# Substitutions in a nanobody against a DUF6894 domain-containing protein

The target is a DUF6894 domain-containing protein from Nitrobacteraceae.

Target sequence: MPKYHFEIVDGFRLEDPIGQDCSSDAQARDVAERMARQIAEDIQREDSARKVVVLDDHGGEVYKAQIDLAPEDDTPM

Starting nanobody: QVQLVESGGGLVQAGGSLRLSCAASGSTSSINYMGWYRQAPGKQRDFLAVIGSGGRTNYADSVKGRFTISRDNAKNTAYLQMNSLKVEDTAVYYCAAISFSPDFNLYWGQGTQVTVSS

Predicted starting complex, target first:
């Protein structure tokens, strides 16, 4: 199975040299988006640099998921 | 599913030390990362420290040099050694765990109160 590495950039940089097996790039994107949404909901902070970066096993960037809450009925305080 | 239980909180004088523990149970082999956050009343939950399954650590600048995260993989437990405590460290401290398999999950403990008095 393809292996992907998920880096969290949120005031710190969390590296994962071991990585996770995903069936596809699409599954890895879904994991990163879900992770980013859960982090944003649990830790509410305005910063355009907050993201989850998906790397394949060759070091290629597959995707970046923003860690933010869409501007809806939630008001930053 | 994973359950996290924090312990080791309490009342301590400024300048003192505490060691927090976070015991993981359930599907613990799926845990890729464990970390610590804290939240004071009326404030957002702040990142403190994180440790990967391979032992690599990362710290918030505000606690670097005072707090140390470690992990005992055999016990599925993460620790936060907190030294040189200040009144502003008063908060509920939460353990977090990240699992990617079979589905992504971000787990939280119920928190342990740390109160630093001057």
């Amino acid at each position: 199975m393809p292996k992907y590495h998920f880096e969290i950039v949120d005031g710190f940089r969390l590296e994962d040299p071991i990585g996770q097996d995903c069936s596809s790039d699409a599954q890895a994107r879904d994991v990163a988006e879900r992770m980013a949404r859960q982090i944003a909901e649990d830790i509410q902070r305005e910063d355009s640099a907050r993201k989850v970066v998906v790397l394949d096993d060759h070091g290629g960037e597959v995707y970046k998921a923003q860690i933010d809450l869409a501007p809806e009925d939630d008001t930053p305080m | 599913q994973v359950q996290l239980v924090e312990s080791g909180g309490g009342l301590v004088q400024a300048g003192g030390s505490l060691r927090l523990s976070c015991a993981a149970s359930g599907s613990t082999s799926s845990i890729n990362y464990m970390g610590w956050y804290r939240q004071a009343p009326g404030k957002q939950r702040d990142f403190l420290a994180v440790i990967g399954s391979g032992g690599r650590t990362n710290y918030a600048d505000s606690v670097k040099g005072r707090f140390t995260i470690s992990r005992d993989n055999a016990k599925n437990t993460a620790y936060l050694q907190m030294n040189s405590l200040k009144v502003e460290d008063t908060a509920v401290y939460y353990c977090a765990a990240i699992s990617f398999s079979p589905d992504f999950n971000l787990y939280w403990g119920q928190g342990t109160q740390v109160t630093v008095s001057s």

Everything below, structures and changes in binding alike, was computed by a model; none of it was measured in a laboratory.

## S53G/I98E

This variant changed S53 in CDR2 to glycine and I98 in CDR3 to glutamate (numbering runs sequentially along each chain). Predicted affinity was far lower, so the starting design remained the current lead. In that design, S53 only grazed the target's I18, and I98 made a similarly light contact with the target's I8. The model could not settle on a reliable placement for the variant, so there are no new contacts to compare. A plausible inference is that E98 put a negative charge beside a greasy residue, which is unfavorable. Because S53G came along with it, the loss can't be assigned to either substitution alone.

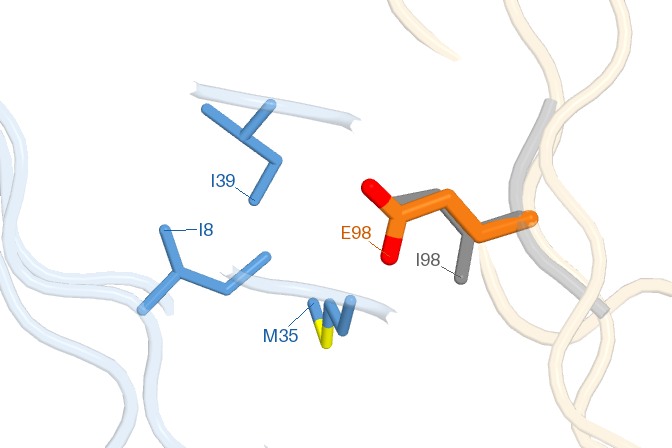
Close-up of I98E, with the variant laid onto the earlier design's pose: old side chain gray, new one orange, and target residues I8, M35 and I39 blue. Dashes in these pictures mark polar contacts in a single prediction; the text counts only contacts that most of the models share.

## F100D/F104Q

Here two CDR3 phenylalanines were replaced, F100 by aspartate and F104 by glutamine. The pair was predicted to be strongly deleterious, and the current lead stayed as it was. F100 had packed against the target's F6, Q20 and M35, while F104 had covered R34, M35 and Q38. Again the model gave no trustworthy placement for the variant. The likely reason is the loss of two large hydrophobic side chains from a surface that includes F6 and M35, with a charge and a polar group offered instead. The two effects were not separated.

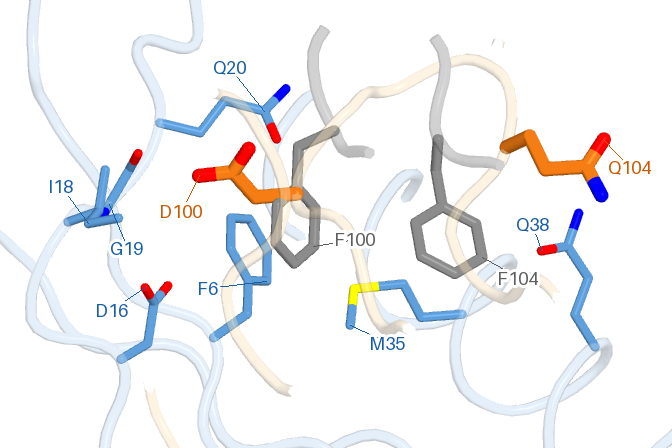
Close-up of F100D and F104Q, with target residues F6, D16, I18, G19, Q20, M35 and Q38.

## F104Y

F104 was next changed on its own, to tyrosine, which keeps the aromatic ring and adds a hydroxyl. The variant was less likely to bind, by the model, and was not carried forward. F104 had packed on the target's R34, M35 and Q38; Y104 packed on I8 and M35 instead. Elsewhere, the binder's framework residue Q44 gave up its side-chain hydrogen bond to the backbone of the target's Q44 and packed on the target's R45. The added hydroxyl may fit poorly against a largely hydrophobic patch, though that is an inference.

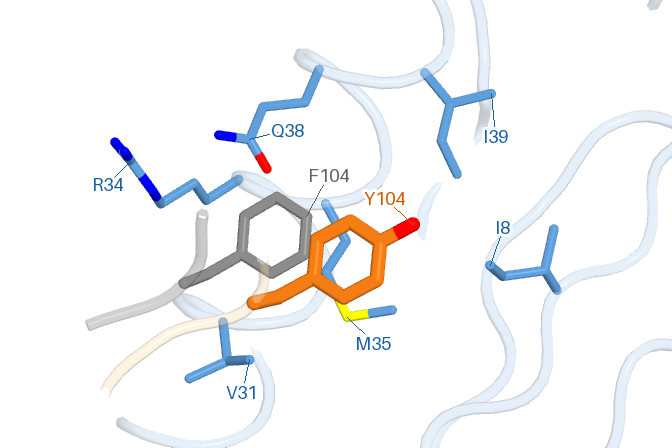
Close-up of F104Y, with target residues I8, V31, R34, M35, Q38 and I39.

## R56F

R56 in CDR2 became phenylalanine, and predicted affinity decreased. The current lead was still the starting design. There, R56 made only slight contact with the target's E15, but it did bring a positive charge near a negative one. F56 can't offer that charge, which may be why the change was unfavorable. The variant's placement was too uncertain to show what the new ring did.

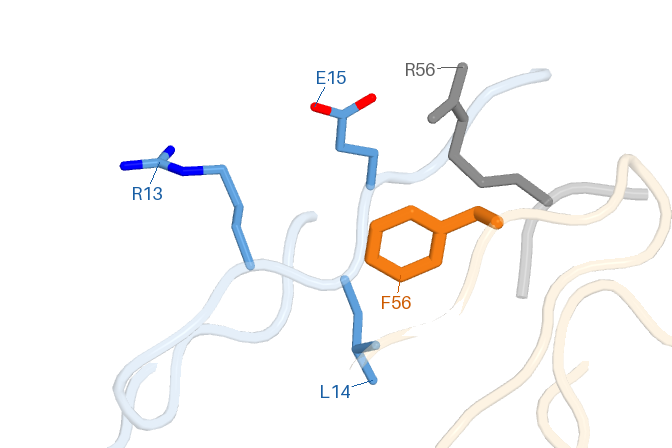
Close-up of R56F, with target residues R13, L14 and E15.

## N58R/D103N

This variant joined N58R in CDR2 to D103N in CDR3. It was computed to be favorable, with predicted affinity higher than before, and both substitutions were carried forward into the new current lead. N58 had packed on the target's F12 and used its side chain to hydrogen-bond the backbone of R13. R58 kept that hydrogen bond but not the packing on F12. D103 had lightly touched the target's R34, and N103 held no lasting contact.

The binder's Q44 also packed on the target's R45, while L106 lost its backbone hydrogen bond to Q38 and its packing on I39. One inference is that a positive charge at position 58 suits a neighborhood containing the acidic E15 and D16. The contacts don't show what D103N contributed, and the gain belongs to the pair.

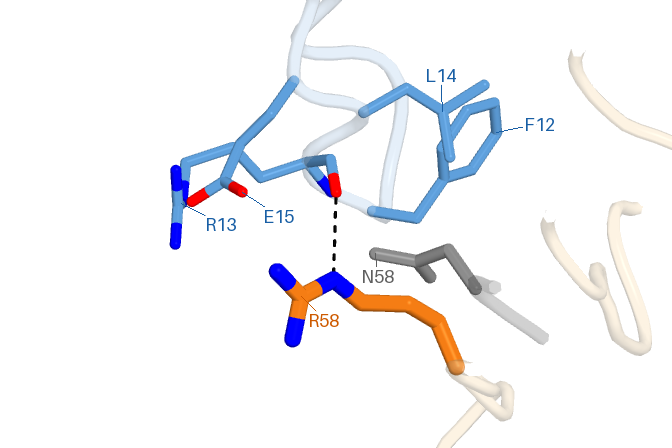
Close-up of N58R, with target residues F12, R13, L14 and E15.

## R56S/F100L

R56 was changed to serine and F100 to leucine. Predicted affinity was about the same, and the current lead was kept. In that lead, R56 formed a salt bridge with the target's E15, and F100 packed on I8, D16 and M35. S56 had no lasting contact. L100 packed only on D16 but gained a backbone hydrogen bond to Q20.

Two further shifts appeared: the binder's S101 hydrogen-bonded the backbone of the target's G19 through its side chain, and F104 no longer packed on I8. The new hydrogen bonds may have offset the lost salt bridge and ring contacts. Neither substitution was shown to be neutral by itself.

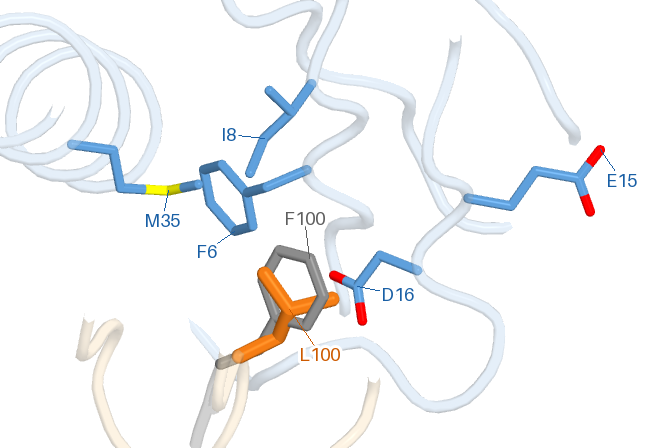
Close-up of F100L, with target residues F6, I8, E15, D16 and M35.

## L106I

The CDR3 residue L106 was swapped for isoleucine, its close relative in size and greasiness. The substitution was predicted to be neutral, and the current lead did not change. L106 had packed on the target's D42, whereas I106 packed on I39. Since both side chains are aliphatic and equally large, a small shift in which neighbor they touch could reasonably cost little.

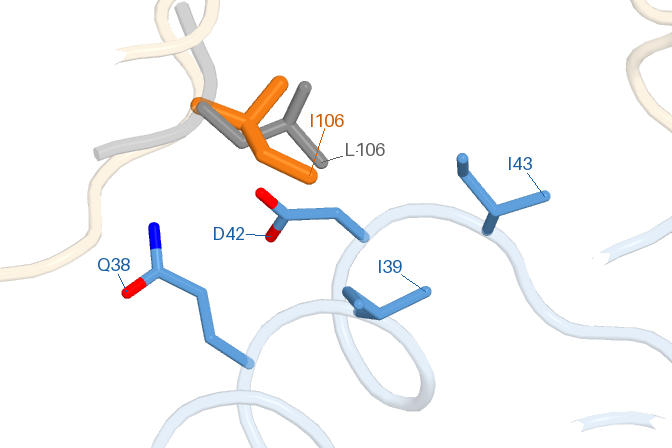
Close-up of L106I, with target residues Q38, I39, D42 and I43.

## I98Y

Position 98 in CDR3 came up again, this time with isoleucine replaced by tyrosine. Predicted affinity was far higher, and I98Y was carried forward, joining N58R and D103N in the new current lead. I98 had done little more than brush the target's L14. Y98 packed on both I8 and L14.

As this was a single substitution, the predicted gain can be credited to it. The probable explanation is that a larger, aromatic side chain covers more of this hydrophobic surface than isoleucine could.

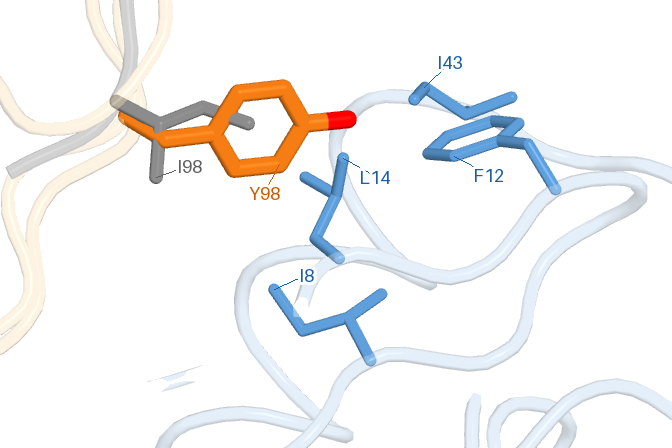
Close-up of I98Y, with target residues I8, F12, L14 and I43.

## Y98N/F104L

Two CDR3 aromatics were replaced in this variant, Y98 by asparagine and F104 by leucine. It was far less likely to bind, by the model, and the current lead stood. Y98 had packed on the target's I8 and L14. F104 had packed on I8, M35, Q38 and I39, and its backbone had hydrogen-bonded Q38. No dependable placement emerged for the variant. Losing both rings probably stripped away much of the hydrophobic contact, with N98 also adding polarity next to I8 and L14. How much each change cost remains open.

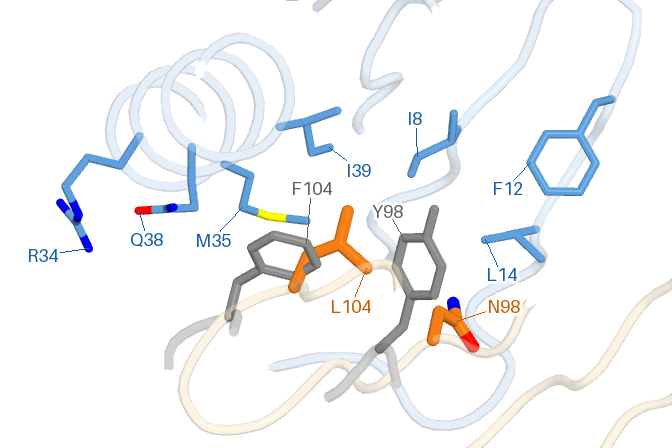
Close-up of Y98N and F104L, with target residues I8, F12, L14, R34, M35, Q38 and I39.

## Y33I/R56V

Y33 in CDR1 became isoleucine and R56 in CDR2 became valine. The pair was predicted to be roughly neutral, and neither substitution was adopted. Y33 had packed on the target's L14 and E15, with its side chain hydrogen-bonding the backbone of E15; I33 kept only the packing on L14. R56 had formed a salt bridge with E15, while V56 packed on L14.

The surroundings rearranged as well. F47 gained packing on G11, R58 gained F12, and V50 moved from L14 to F12. Y98 lost L14, and F104 lost I8. Added hydrophobic contact may have balanced the lost polar contacts, but the pair doesn't show how either change would fare alone.

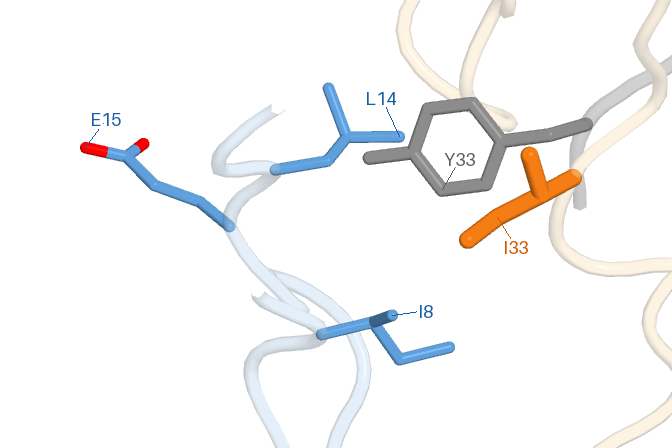
Close-up of Y33I, with target residues I8, L14 and E15.

## F104Y/N105H

F104Y returned on the newer lead, now alongside N105H, also in CDR3. Predicted affinity was far lower, and the lead was retained. Y104 still packed on the target's I8, M35, Q38 and I39, as F104 had, but the backbone hydrogen bond to Q38 was gone. N105 had lightly touched Q38, and H105 held no lasting contact. The framework residue W108 also lost its hydrogen bond to D42.

The lost hydrogen bonds are a reasonable suspect, since the packing at position 104 survived. F104Y had also been unfavorable alone, on the starting design, but the share due to N105H is unknown.

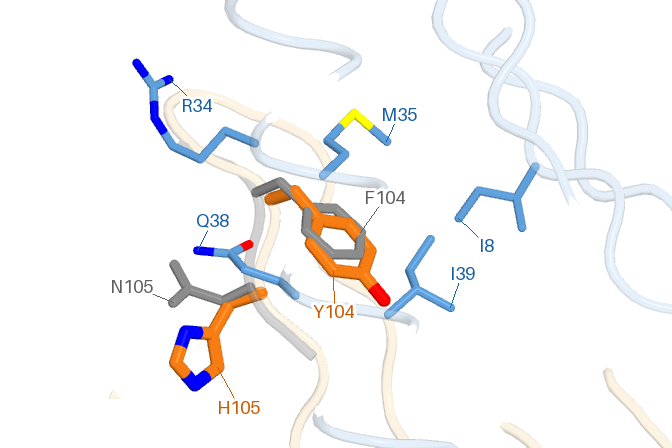
Close-up of F104Y and N105H, with target residues I8, R34, M35, Q38 and I39.

## L106F

L106 was replaced by phenylalanine. The substitution was predicted to be highly deleterious and was dropped. L106 had touched the target's Q38, I39, D42 and I43 only lightly, and F106 packed more firmly on I39, D42 and I43. By contacts alone this looks like an improvement, so they don't explain the result. It is a useful reminder that more packing need not mean higher predicted affinity.

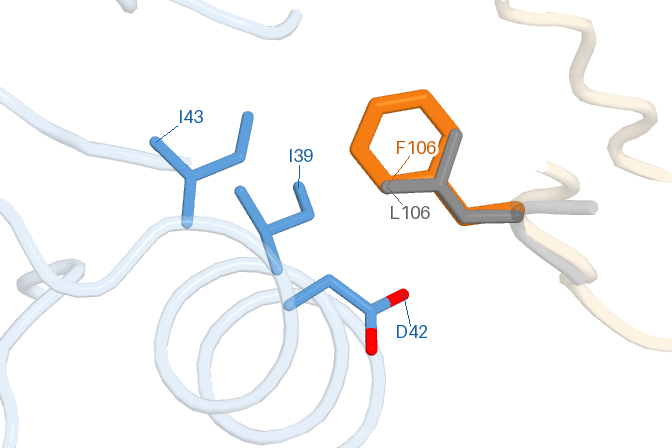
Close-up of L106F, with target residues I39, D42 and I43.

## R58K/F100P

R58 in CDR2 became lysine and F100 in CDR3 became proline. The variant was computed to be far less favorable than the current lead, which was kept. R58 had made light contact with the target's F12 and R13, and K58 touched only F12. F100 had packed on I8, D16 and M35; P100 was left with slight contact to D16 and Q20. W108 again lost its hydrogen bond to D42.

The smaller, ringless proline probably gave up valuable hydrophobic contact. Even so, R58K was present too, and the two were not tested apart.

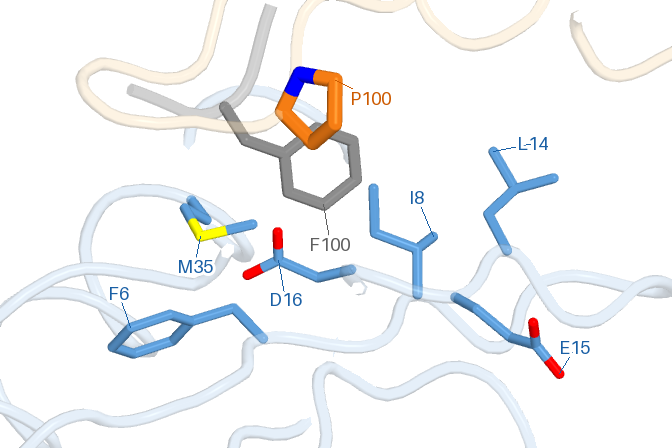
Close-up of F100P, with target residues F6, I8, L14, E15, D16 and M35.

## Y33F

Y33F removed a single hydroxyl from CDR1 and left the aromatic ring in place. Predicted affinity decreased greatly, and the lead kept its tyrosine. Y33 had packed on the target's L14 and E15 and hydrogen-bonded the backbone of E15 through its side chain. F33 packed on L14 alone. With so small a change, the lost hydrogen bond is the most likely reason for the drop.

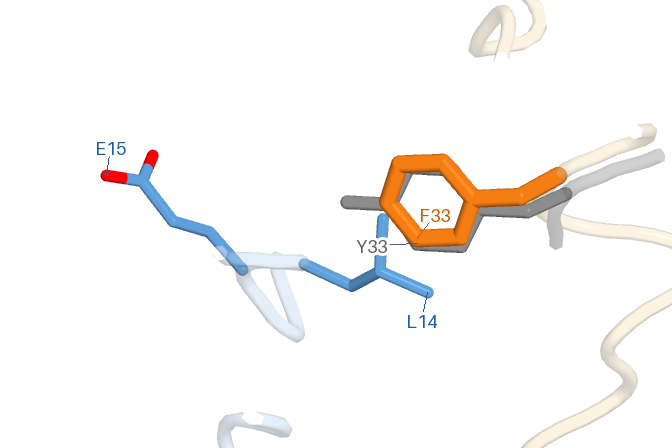
Close-up of Y33F, with target residues L14 and E15.

## F100L/P102R

F100L was tried again, now paired with P102R in CDR3. The pair was far less likely to bind, by the model, and was not carried forward. F100 had packed on the target's I8, D16 and M35, while L100 packed only on D16. P102 had skimmed Q20; R102 skimmed both Q20 and R34. R58 gained packing on F12.

Bringing a positive charge close to the target's R34 may have been unfavorable. F100L had been part of a roughly neutral pair on an earlier lead, but the differing backgrounds prevent a clean assignment of blame.

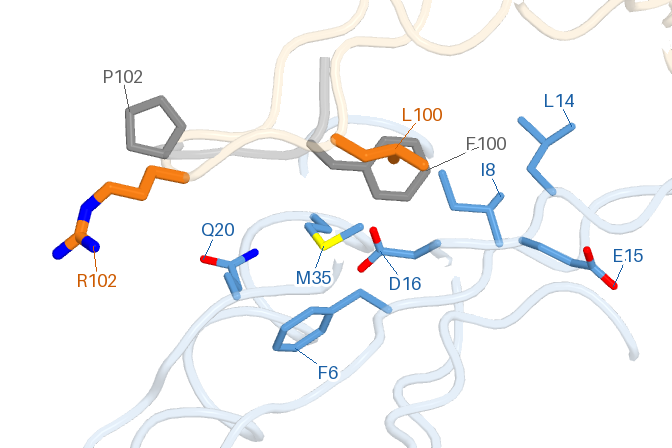
Close-up of F100L and P102R, with target residues F6, I8, L14, E15, D16, Q20 and M35.

## Y33V

Y33 was changed to valine, a small aliphatic residue. This was predicted to be strongly deleterious, and the current lead was unchanged. V33 still packed on the target's L14, but the contact with E15 disappeared, including the side-chain hydrogen bond to its backbone. V50 in CDR2 also stopped packing on L14. As with Y33F, losing the hydrogen-bonding hydroxyl is the likeliest cause.

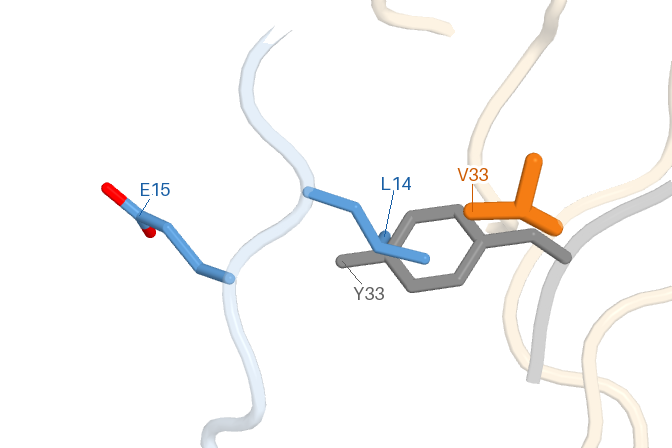
Close-up of Y33V, with target residues L14 and E15.

## S101N/P102L

Two neighboring CDR3 residues changed here, S101 to asparagine and P102 to leucine. Predicted affinity was far lower, and neither substitution was kept. S101 and N101 both touched the target's Q20 only lightly. P102 had done the same, whereas L102 made a backbone hydrogen bond to R34. Nothing in these contacts accounts for so large a drop, and the two changes were not separated.

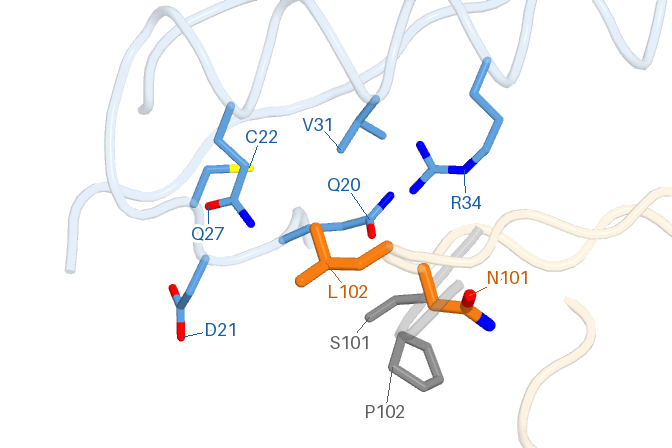
Close-up of S101N and P102L, with the old binder laid onto the new pose and target residues Q20, D21, C22, Q27, V31 and R34.

## The final design

The overall best was the lead carrying N58R, D103N and I98Y. Its predicted affinity was far higher than that of the starting design, and the model was confident in its interface.

Final nanobody: QVQLVESGGGLVQAGGSLRLSCAASGSTSSINYMGWYRQAPGKQRDFLAVIGSGGRTRYADSVKGRFTISRDNAKNTAYLQMNSLKVEDTAVYYCAAYSFSPNFNLYWGQGTQVTVSS

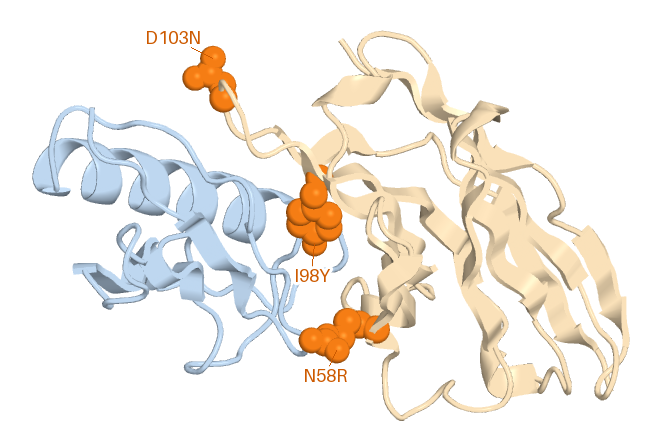
The whole final complex, with the target pale blue, the binder pale orange, and the side chains that differ from the start shown as orange spheres.

## What this target wants from a binder

The predictions favor an aromatic CDR3 surface against the target's I8, L14 and M35. Tyrosine at position 98 had the clearest support, while glutamate and asparagine there appeared only in losing pairs. Phenylalanine was the best choice tried at position 104: tyrosine was unfavorable alone, and glutamine and leucine lost in pairs. Position 100 also leans toward phenylalanine. Leucine there was roughly neutral in one pair and unfavorable in another, and aspartate and proline both belonged to losing pairs.

Position 33 favors tyrosine, which can pack on L14 and hydrogen-bond the backbone of E15. Phenylalanine and valine each lost heavily alone, although isoleucine was tolerated alongside R56V. At position 58, arginine arrived in a favorable pair and is worth keeping, with its own share unproven. At position 56, arginine can form a salt bridge with E15, but this seems optional: serine and valine both occurred in neutral pairs, while phenylalanine was unfavorable.

Position 106 accepts leucine or isoleucine but not phenylalanine. The framework residues Y37, F47 and W108 supply further packing, and W108 also hydrogen-bonds D42; none of them was varied, so keeping them is the cautious choice. Above all, the predictions advise against placing acidic or polar side chains on the hydrophobic patch, and against altering S101 and P102 together without first testing each alone.